# Nanobody design review: CcmA

The target is the heme ABC exporter ATP-binding protein CcmA from Betaproteobacteria.

Target sequence: MSDAMLVAQGLSLSRGVRQLFVGFNLSVMPGSATILRGPNGVGKTSLLRVLAGLTVPDEGNIAIGGEVTTALSLMARQTVLYIGHANALKDELTTDENLSTQLALDGQSVRPEVRLDALRSVGLWDRRNVQGRRLSQGQKRRIGLARLWVNIGRQGKRVWLLDEPTNALDQAGASLFMDIIDAHLASGGAAVIATHLPLELSGASVDFNMAVPQ

Starting nanobody, numbered sequentially along the chain: QVQLVESGGGLVQAGDSLTLSCAASGRDASRLTTGWFRQHPGKEREFVASISRFVDITYYADSVKGRFTISRDDVKNMVYLQMNSLKPEDTAVYYCAATFAPDMEEYDEDGFYWGQGTQVTVSS

Structure prediction before any mutation:
Amino acid sequence: MSDAMLVAQGLSLSRGVRQLFVGFNLSVMPGSATILRGPNGVGKTSLLRVLAGLTVPDEGNIAIGGEVTTALSLMARQTVLYIGHANALKDELTTDENLSTQLALDGQSVRPEVRLDALRSVGLWDRRNVQGRRLSQGQKRRIGLARLWVNIGRQGKRVWLLDEPTNALDQAGASLFMDIIDAHLASGGAAVIATHLPLELSGASVDFNMAVPQ
Amino acid sequence: QVQLVESGGGLVQAGDSLTLSCAASGRDASRLTTGWFRQHPGKEREFVASISRFVDITYYADSVKGRFTISRDDVKNMVYLQMNSLKPEDTAVYYCAATFAPDMEEYDEDGFYWGQGTQVTVSS
Repeated sequence: MSDAMLVAQGLSLSRGVRQLFVGFNLSVMPGSATILRGPNGVGKTSLLRVLAGLTVPDEGNIAIGGEVTTALSLMARQTVLYIGHANALKDELTTDENLSTQLALDGQSVRPEVRLDALRSVGLWDRRNVQGRRLSQGQKRRIGLARLWVNIGRQGKRVWLLDEPTNALDQAGASLFMDIIDAHLASGGAAVIATHLPLELSGASVDFNMAVPQ
Repeated sequence: QVQLVESGGGLVQAGDSLTLSCAASGRDASRLTTGWFRQHPGKEREFVASISRFVDITYYADSVKGRFTISRDDVKNMVYLQMNSLKPEDTAVYYCAATFAPDMEEYDEDGFYWGQGTQVTVSS
């Protein structure tokens, strides 16, 4: 508890009279992944967006580094890396330009060599100069993997909030994702991952089943 | 937990070659980003070379490019530093280091595992 990187306390969110979750608590610990399970529509995406500061909960709070934080908090933006369900790419930018833009938003000042090696590592070297509109959904998802790759072991962005991160990936891409997560956890990072698929992680992980009570 | 053991250091003459070896053992020790740092007498450790765990991408300090080569044997879980055309300026204690990060030079050393070091002395 005292070493948690992010603490959710009593989070509640409703849509009209339908409660997506009530009194939700979570401690995100260094070196550990929380895997959110549950049927579609149970509130996994909404919960991740609340944890990322993109949606204001009806009740409860989020603390980072022991301080209760808001969606606009600098500490929250410096600590959390969020990858949502949809690929958020600029169609007119190339693969490399999209990655560069995303890393800049992450506050990562890396040499171009490191960025290009990330693209090589995720299998996008041959597509590095292709515009986003021309990429397959799996290739667009691999840009997200390259973004994660660069962030392994760096200061900032130590809590990863990932919504269906292996969608549209083949087996090789899913295996690469798991290796990236394992490296992140081993470096002391943490993750909350919403997924229906089994993840075979070597590091510590805990399944969290989001059942909808009343 | 990862443990690193260096070997292959010694005394050589300028122009000679030497191969350093780093053996990794322990839980989760296979296929780590592994590299070499060196410490000259009275100075801070400096980066020498590394090889990434994700792909066999190698990095070298400018002072050793073209003379030193890092390589990996995944079967033996060994990383080698082939040092050619050695100069007296290469005299240092060489440390093996390992990390789960994809690179070493621009990454935080606080999370690295370190070996005990091996002395390389190059006489003129």

Every structure and every change in binding described here is computed, and none is measured.

## F54Y+A101T

Binder F54, in CDR2, lies against target W149, I152, D179 and I180, while A101, in CDR3, grazes target I152 and G153. The F54Y+A101T mutant is predicted to bind worse than the starting design. It has no reliable docked position, so contacts cannot say which swap is responsible. The starting design remains the template.

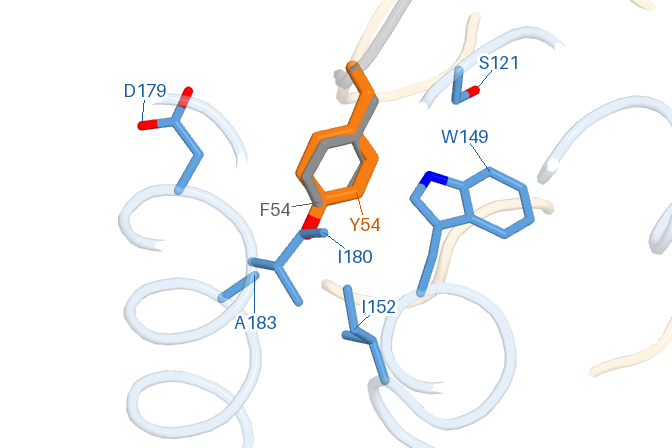
F54Y near target W149, I152, D179 and I180, with the old side chain gray, the new one orange and target residues blue. Dashes in these pictures mark polar contacts in a single prediction; the text counts only contacts that most of the models share.

## P102F+E106Y

In CDR3, P102 rests on target W149 and I152, and E106 forms a salt bridge with target R111. Taken together, these swaps appear to disfavor binding in the model. The mutant's placement is uncertain, leaving no new contacts to interpret, and neither swap is kept.

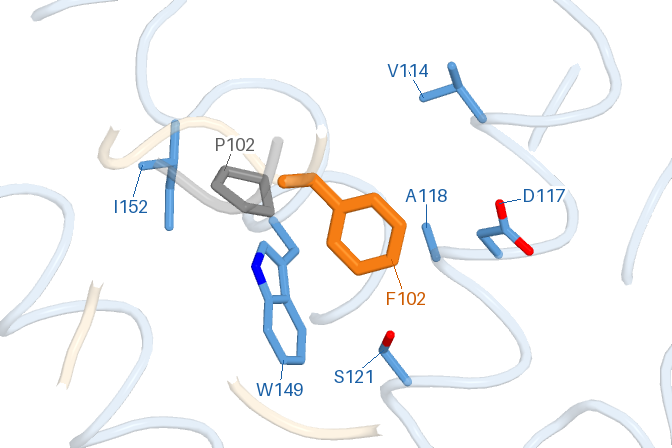
P102F among target V114, D117, W149 and I152.

## P102A+E106D

Here the proline against target W149 and I152 becomes alanine, and the acid paired with target R111 is shortened. With both swaps, the target is expected to find the binder a looser partner. No dependable complex emerges. Losing proline's rigid ring could explain both P102 mutants, though neither isolates it. The template stands.

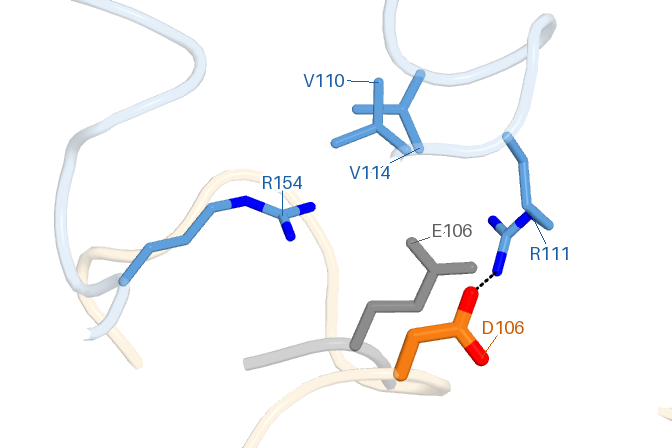
E106D beside target V110, R111, V114 and R154.

## E106Y

This time only E106, the salt-bridge partner of target R111, changes. The E106Y mutant is predicted to bind better and becomes the template.

Y106 lies against R111, and the wider interface adjusts: binder Y59, F100 and D103 gain contacts with target R111, S187 and V114, respectively. Binder R53 loses its salt bridge to target D179, and V55 leaves target S121. Aromatic rings pack well against arginine, but the benefit may equally come from this resettling.

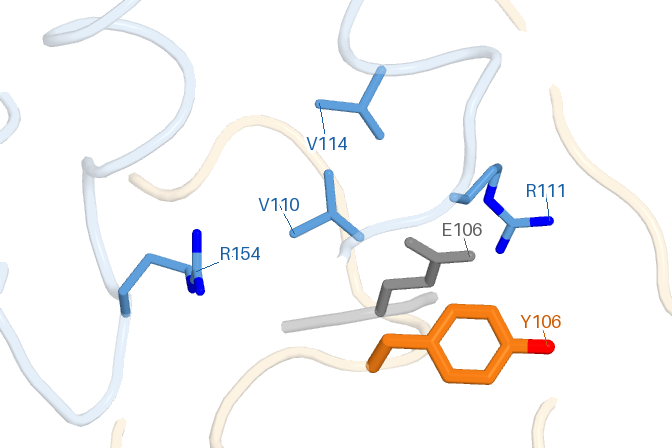
E106Y beside target V110, R111, V114 and R154.

## F100Y+Y107L

In CDR3, F100 touches target A186 and S187. Y107 sits against target V110, G153 and R154 and hydrogen-bonds to the backbone of V150. Together, the swaps appear to disfavor predicted binding, and both are dropped.

Y100 keeps the same partners, but L107 retains only R154. Binder D103 trades its salt bridge to target R111 for one to R154. The missing ring and hydroxyl at 107 are a plausible cause, though the pair cannot prove it.

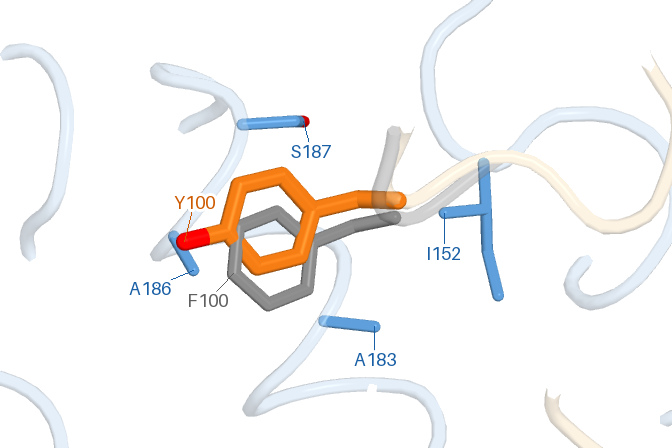
F100Y near target I152, A183, A186 and S187.

## I57T+F100Y

I57, in CDR2, leans on D117 in a target helix, while F100 meets A186 and S187 on another. The target is expected to find this mutant a tighter partner, and both swaps enter the template.

T57 stays against D117 and adds a hydrogen bond to it, while Y100 touches target A183 and A186. A hydroxyl probably suits the carboxylate better than isoleucine's hydrocarbon does, but the credit cannot be divided between the swaps.

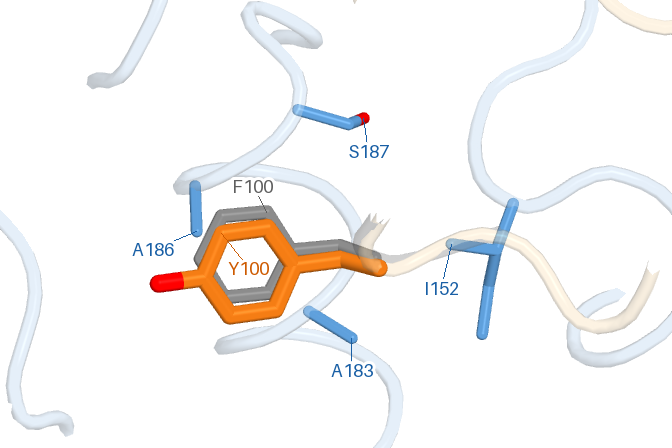
F100Y with target I152, A183, A186 and S187 around it.

## Y106T

In the current template, Y106 only brushes target loop residues S109 and R111. The Y106T mutant binds worse in the prediction, so tyrosine stays.

T106 gains a backbone hydrogen bond with target R154, but binder E105 stops packing against target R111, and Y107 loses target V110. The tyrosine may therefore matter mostly for how it positions its CDR3 neighbors.

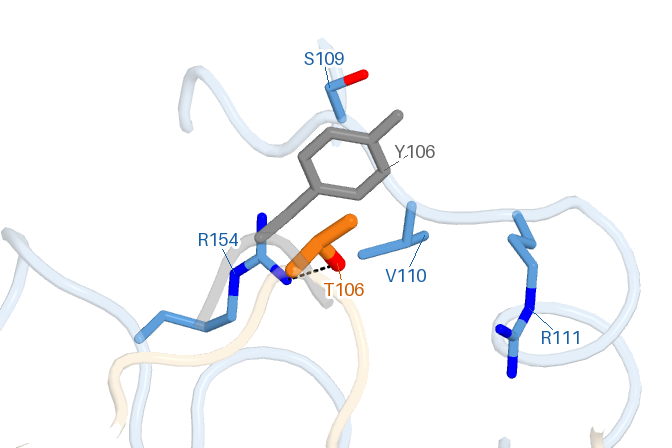
Y106T near target S109, V110, R111 and R154.

## A101Y

A101 makes only glancing contact with target I152 and G153. Taken on its own, A101Y appears to disfavor modelled binding strongly, and it is discarded. The mutant cannot be placed reliably. One reading is that the alanine occupies a spot with no room for a ring.

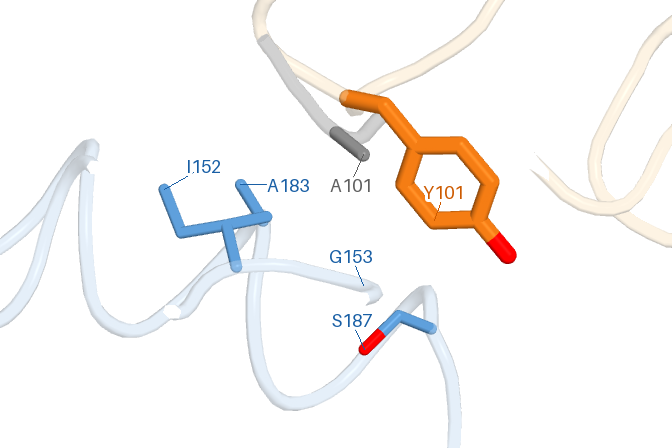
A101Y near target I152, G153, A183 and S187.

## V55L+Y107L

V55, in CDR2, touches target D117, while Y107 engages target V110, G153, R154 and the V150 backbone. With these swaps, the binder is predicted to be a looser partner, and the template is unchanged.

L55 reaches target R120 as well as D117. L107 again keeps only R154, and again binder P102 and E105 lose their packing against target I152 and R111. The repeated pattern casts suspicion on Y107L.

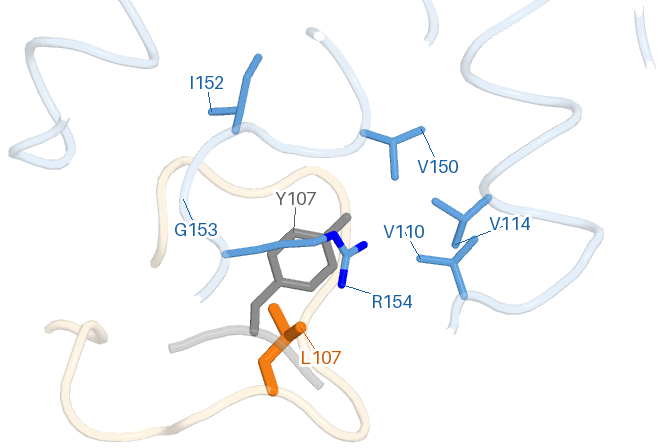
Y107L among target V110, V150, G153 and R154.

## V55L

The valine against target D117 now changes alone. The V55L mutant is predicted to bind better and becomes the template.

L55 spans target D117 and R120, probably because its extra length reaches the arginine's hydrocarbon stem. This also points to Y107L as the harmful half of the preceding pair.

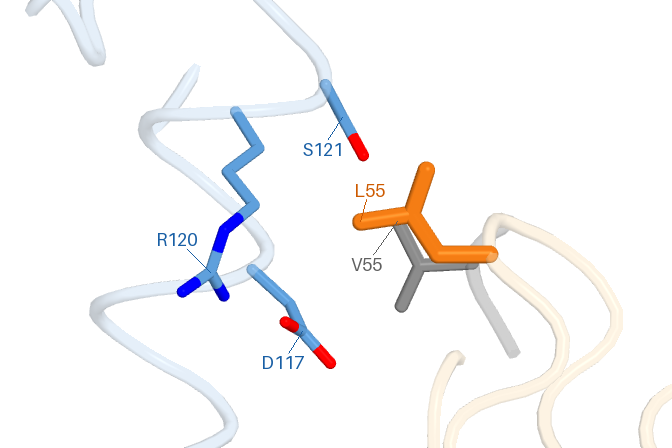
V55L beside target D117, R120 and S121.

## Y106D+D108E

Y106 skims target S109 and V110. D108, also in CDR3, touches target Q155 and shares a backbone-to-backbone hydrogen bond with G153. As a pair, the swaps appear to disfavor computed binding and are not kept.

D106 gains a salt bridge to target R111 and hydrogen bonds with R111 and R154, while E108 bonds to the Q155 backbone. However, the bond from binder T57 to target D117 disappears, as does packing by Y59 on target R111 and P102 on target I152. These losses may outweigh the new polar contacts, which also carry a cost in shed water.

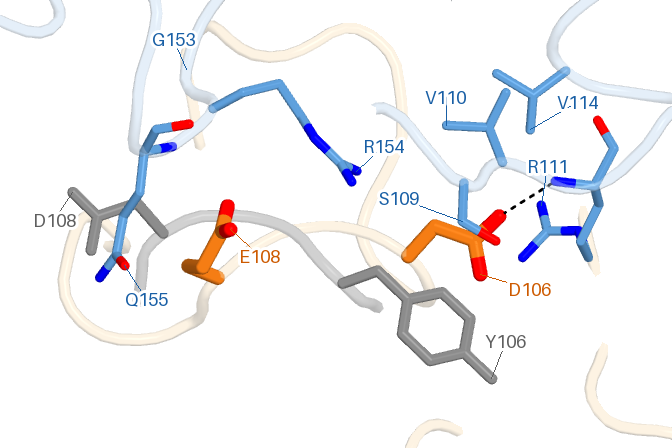
Y106D+D108E near target V110, R111, G153, R154 and Q155.

## Y59K+Y100K

Y59, in CDR2, covers target R111, E113 and V114 and hydrogen-bonds to D117. Y100 covers target A183, A186 and S187. The target is expected to find this mutant a far looser partner, so both tyrosines stay.

No trustworthy complex results. Replacing two broad rings with flexible, charged chains probably removes packing at both patches, though each swap's share is unknown.

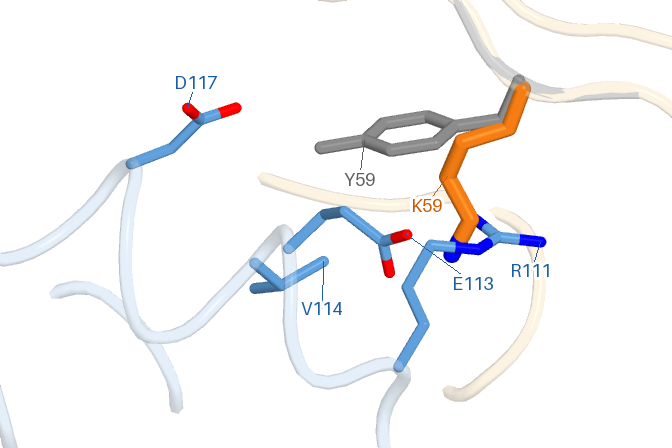
Y59K laid onto the template's pose, near target R111, E113, V114 and D117.

## A101F

The alanine that grazes target I152 and G153 becomes phenylalanine. The A101F mutant is predicted to bind far worse and is dropped.

F101 does contact target G153 and S187, but the binder shifts, and CDR2 loses both L55's packing and T57's hydrogen bond at target D117. The ring seems to fit only by displacing the rest of the interface.

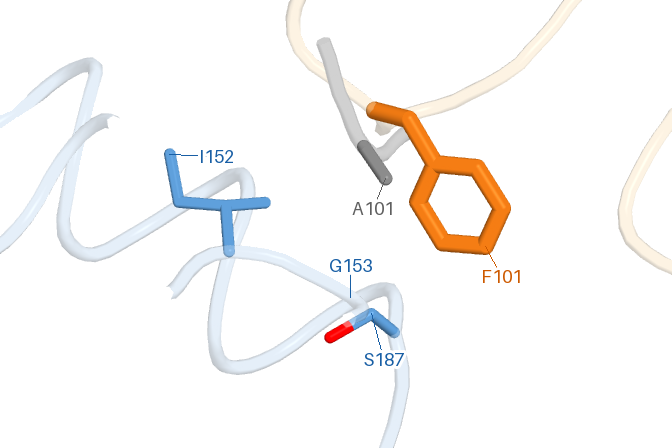
A101F near target I152, G153 and S187.

## L55H

L55 lies across target D117 and R120. Taken on its own, L55H appears binding-neutral in the model, and the template keeps leucine.

H55 holds both contacts and adds a hydrogen bond to target S121, while Y59's hydrogen bond and T57's packing at D117 are lost. Gains and losses may simply cancel.

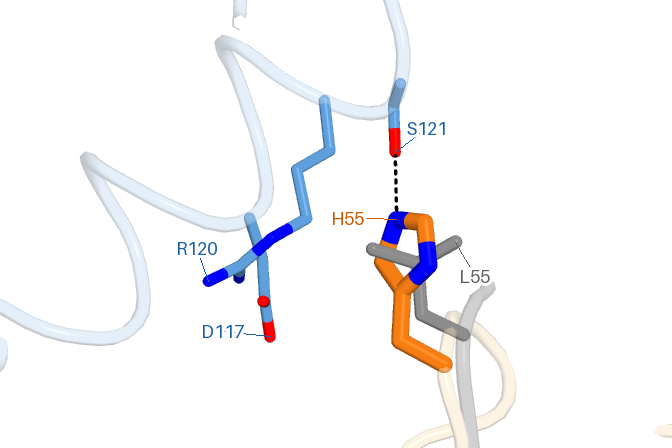
L55H beside target D117, R120 and S121.

## F54M+D108Y

F54 now rests only on target W149, and D108 meets target G153 and Q155. With both swaps, the binder is expected to be an essentially unchanged partner, and neither is adopted.

M54 finds no lasting contact, and Y108 keeps Q155 without the G153 bond. Binder P102 gains target V114 and V150 while losing I152. Either such adjustments compensate, or the lost contacts contribute little.

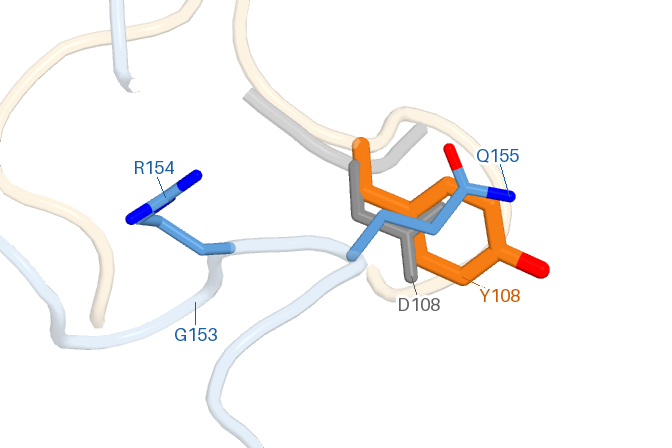
D108Y near target G153, R154 and Q155.

## F54H

The ring against target W149 becomes smaller and more polar. The F54H mutant is predicted to bind about as well, leaving the template as it is.

H54 still touches W149, and P102 gains target V114 and V150, while Y59 loses its bond to target D117. Position 54 does not seem to need phenylalanine specifically.

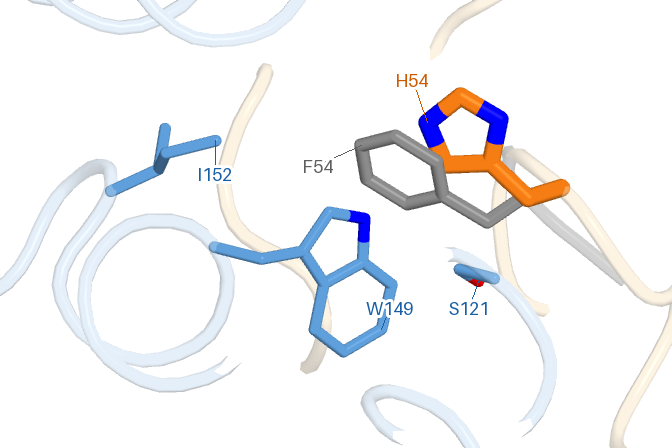
F54H near target S121, W149 and I152.

## A101H

A101, in light contact with target I152 and G153, receives a polar ring. By itself, A101H appears to disfavor predicted binding strongly, so alanine stays.

No reliable placement is found. With tyrosine, phenylalanine and histidine all faring much worse, bulk is a likelier cause than polarity.

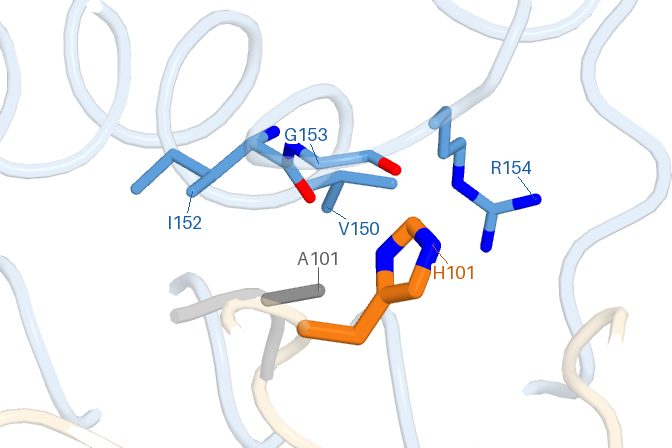
A101H near target V150, I152, G153 and R154.

## D108Y

D108, which touches target Q155 and bonds to the G153 backbone, now changes alone. The target is expected to find this mutant much the same partner, and the template is retained.

Y108 keeps Q155, but its backbone bond and Y107's contact with G153 are lost. Neither those contacts nor the negative charge seems essential.

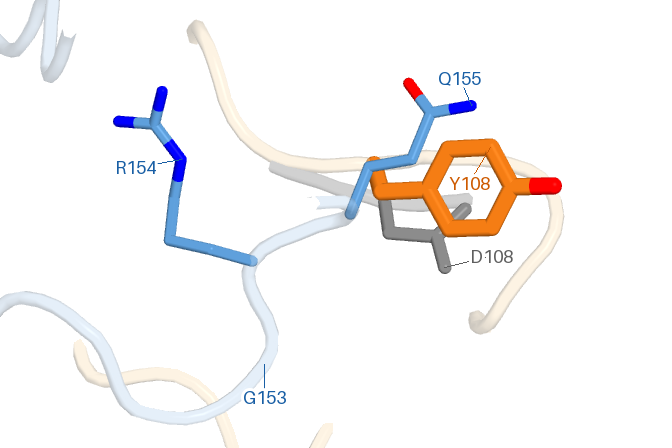
D108Y beside target G153, R154 and Q155.

## E106Y+I57T+F100Y+V55L

The best design carries these four swaps. It is predicted to bind far better than the start, although its modelled interface is only moderately certain.

Final sequence: QVQLVESGGGLVQAGDSLTLSCAASGRDASRLTTGWFRQHPGKEREFVASISRFLDTTYYADSVKGRFTISRDDVKNMVYLQMNSLKPEDTAVYYCAATYAPDMEYYDEDGFYWGQGTQVTVSS

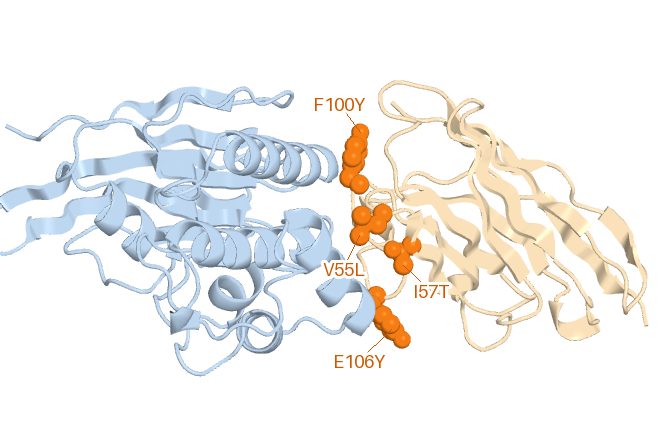
The final complex, with the target pale blue, the binder pale orange and the side chains changed by V55L+I57T+F100Y+E106Y as orange spheres.

In CDR2, the predictions favor side chains gathered around target D117. Binder position 55 does best with enough length to reach target R120, as leucine and histidine have. T57 offers D117 a hydroxyl, and Y59 spreads a ring over target R111, E113 and V114.

In CDR3, they favor an aromatic at 100 against target A183, A186 and S187, a small alanine at 101, and probably proline at 102 against target W149 and I152. The evidence for 57, 59, 100 and 102 comes only from paired swaps. Tyrosine is preferred at 106 despite little direct contact, while the acidic D103 and E105 pair with target R111. Y107 supplies a ring for target V110, G153 and R154 and a hydrogen bond to the V150 backbone.

Binder positions 54 and 108 tolerate some change without predicted gain. The predictions argue against rings at 101, leucine at 107, lysines at 59 and 100 together, and trading Y106 for a short polar residue merely to add hydrogen bonds or a salt bridge.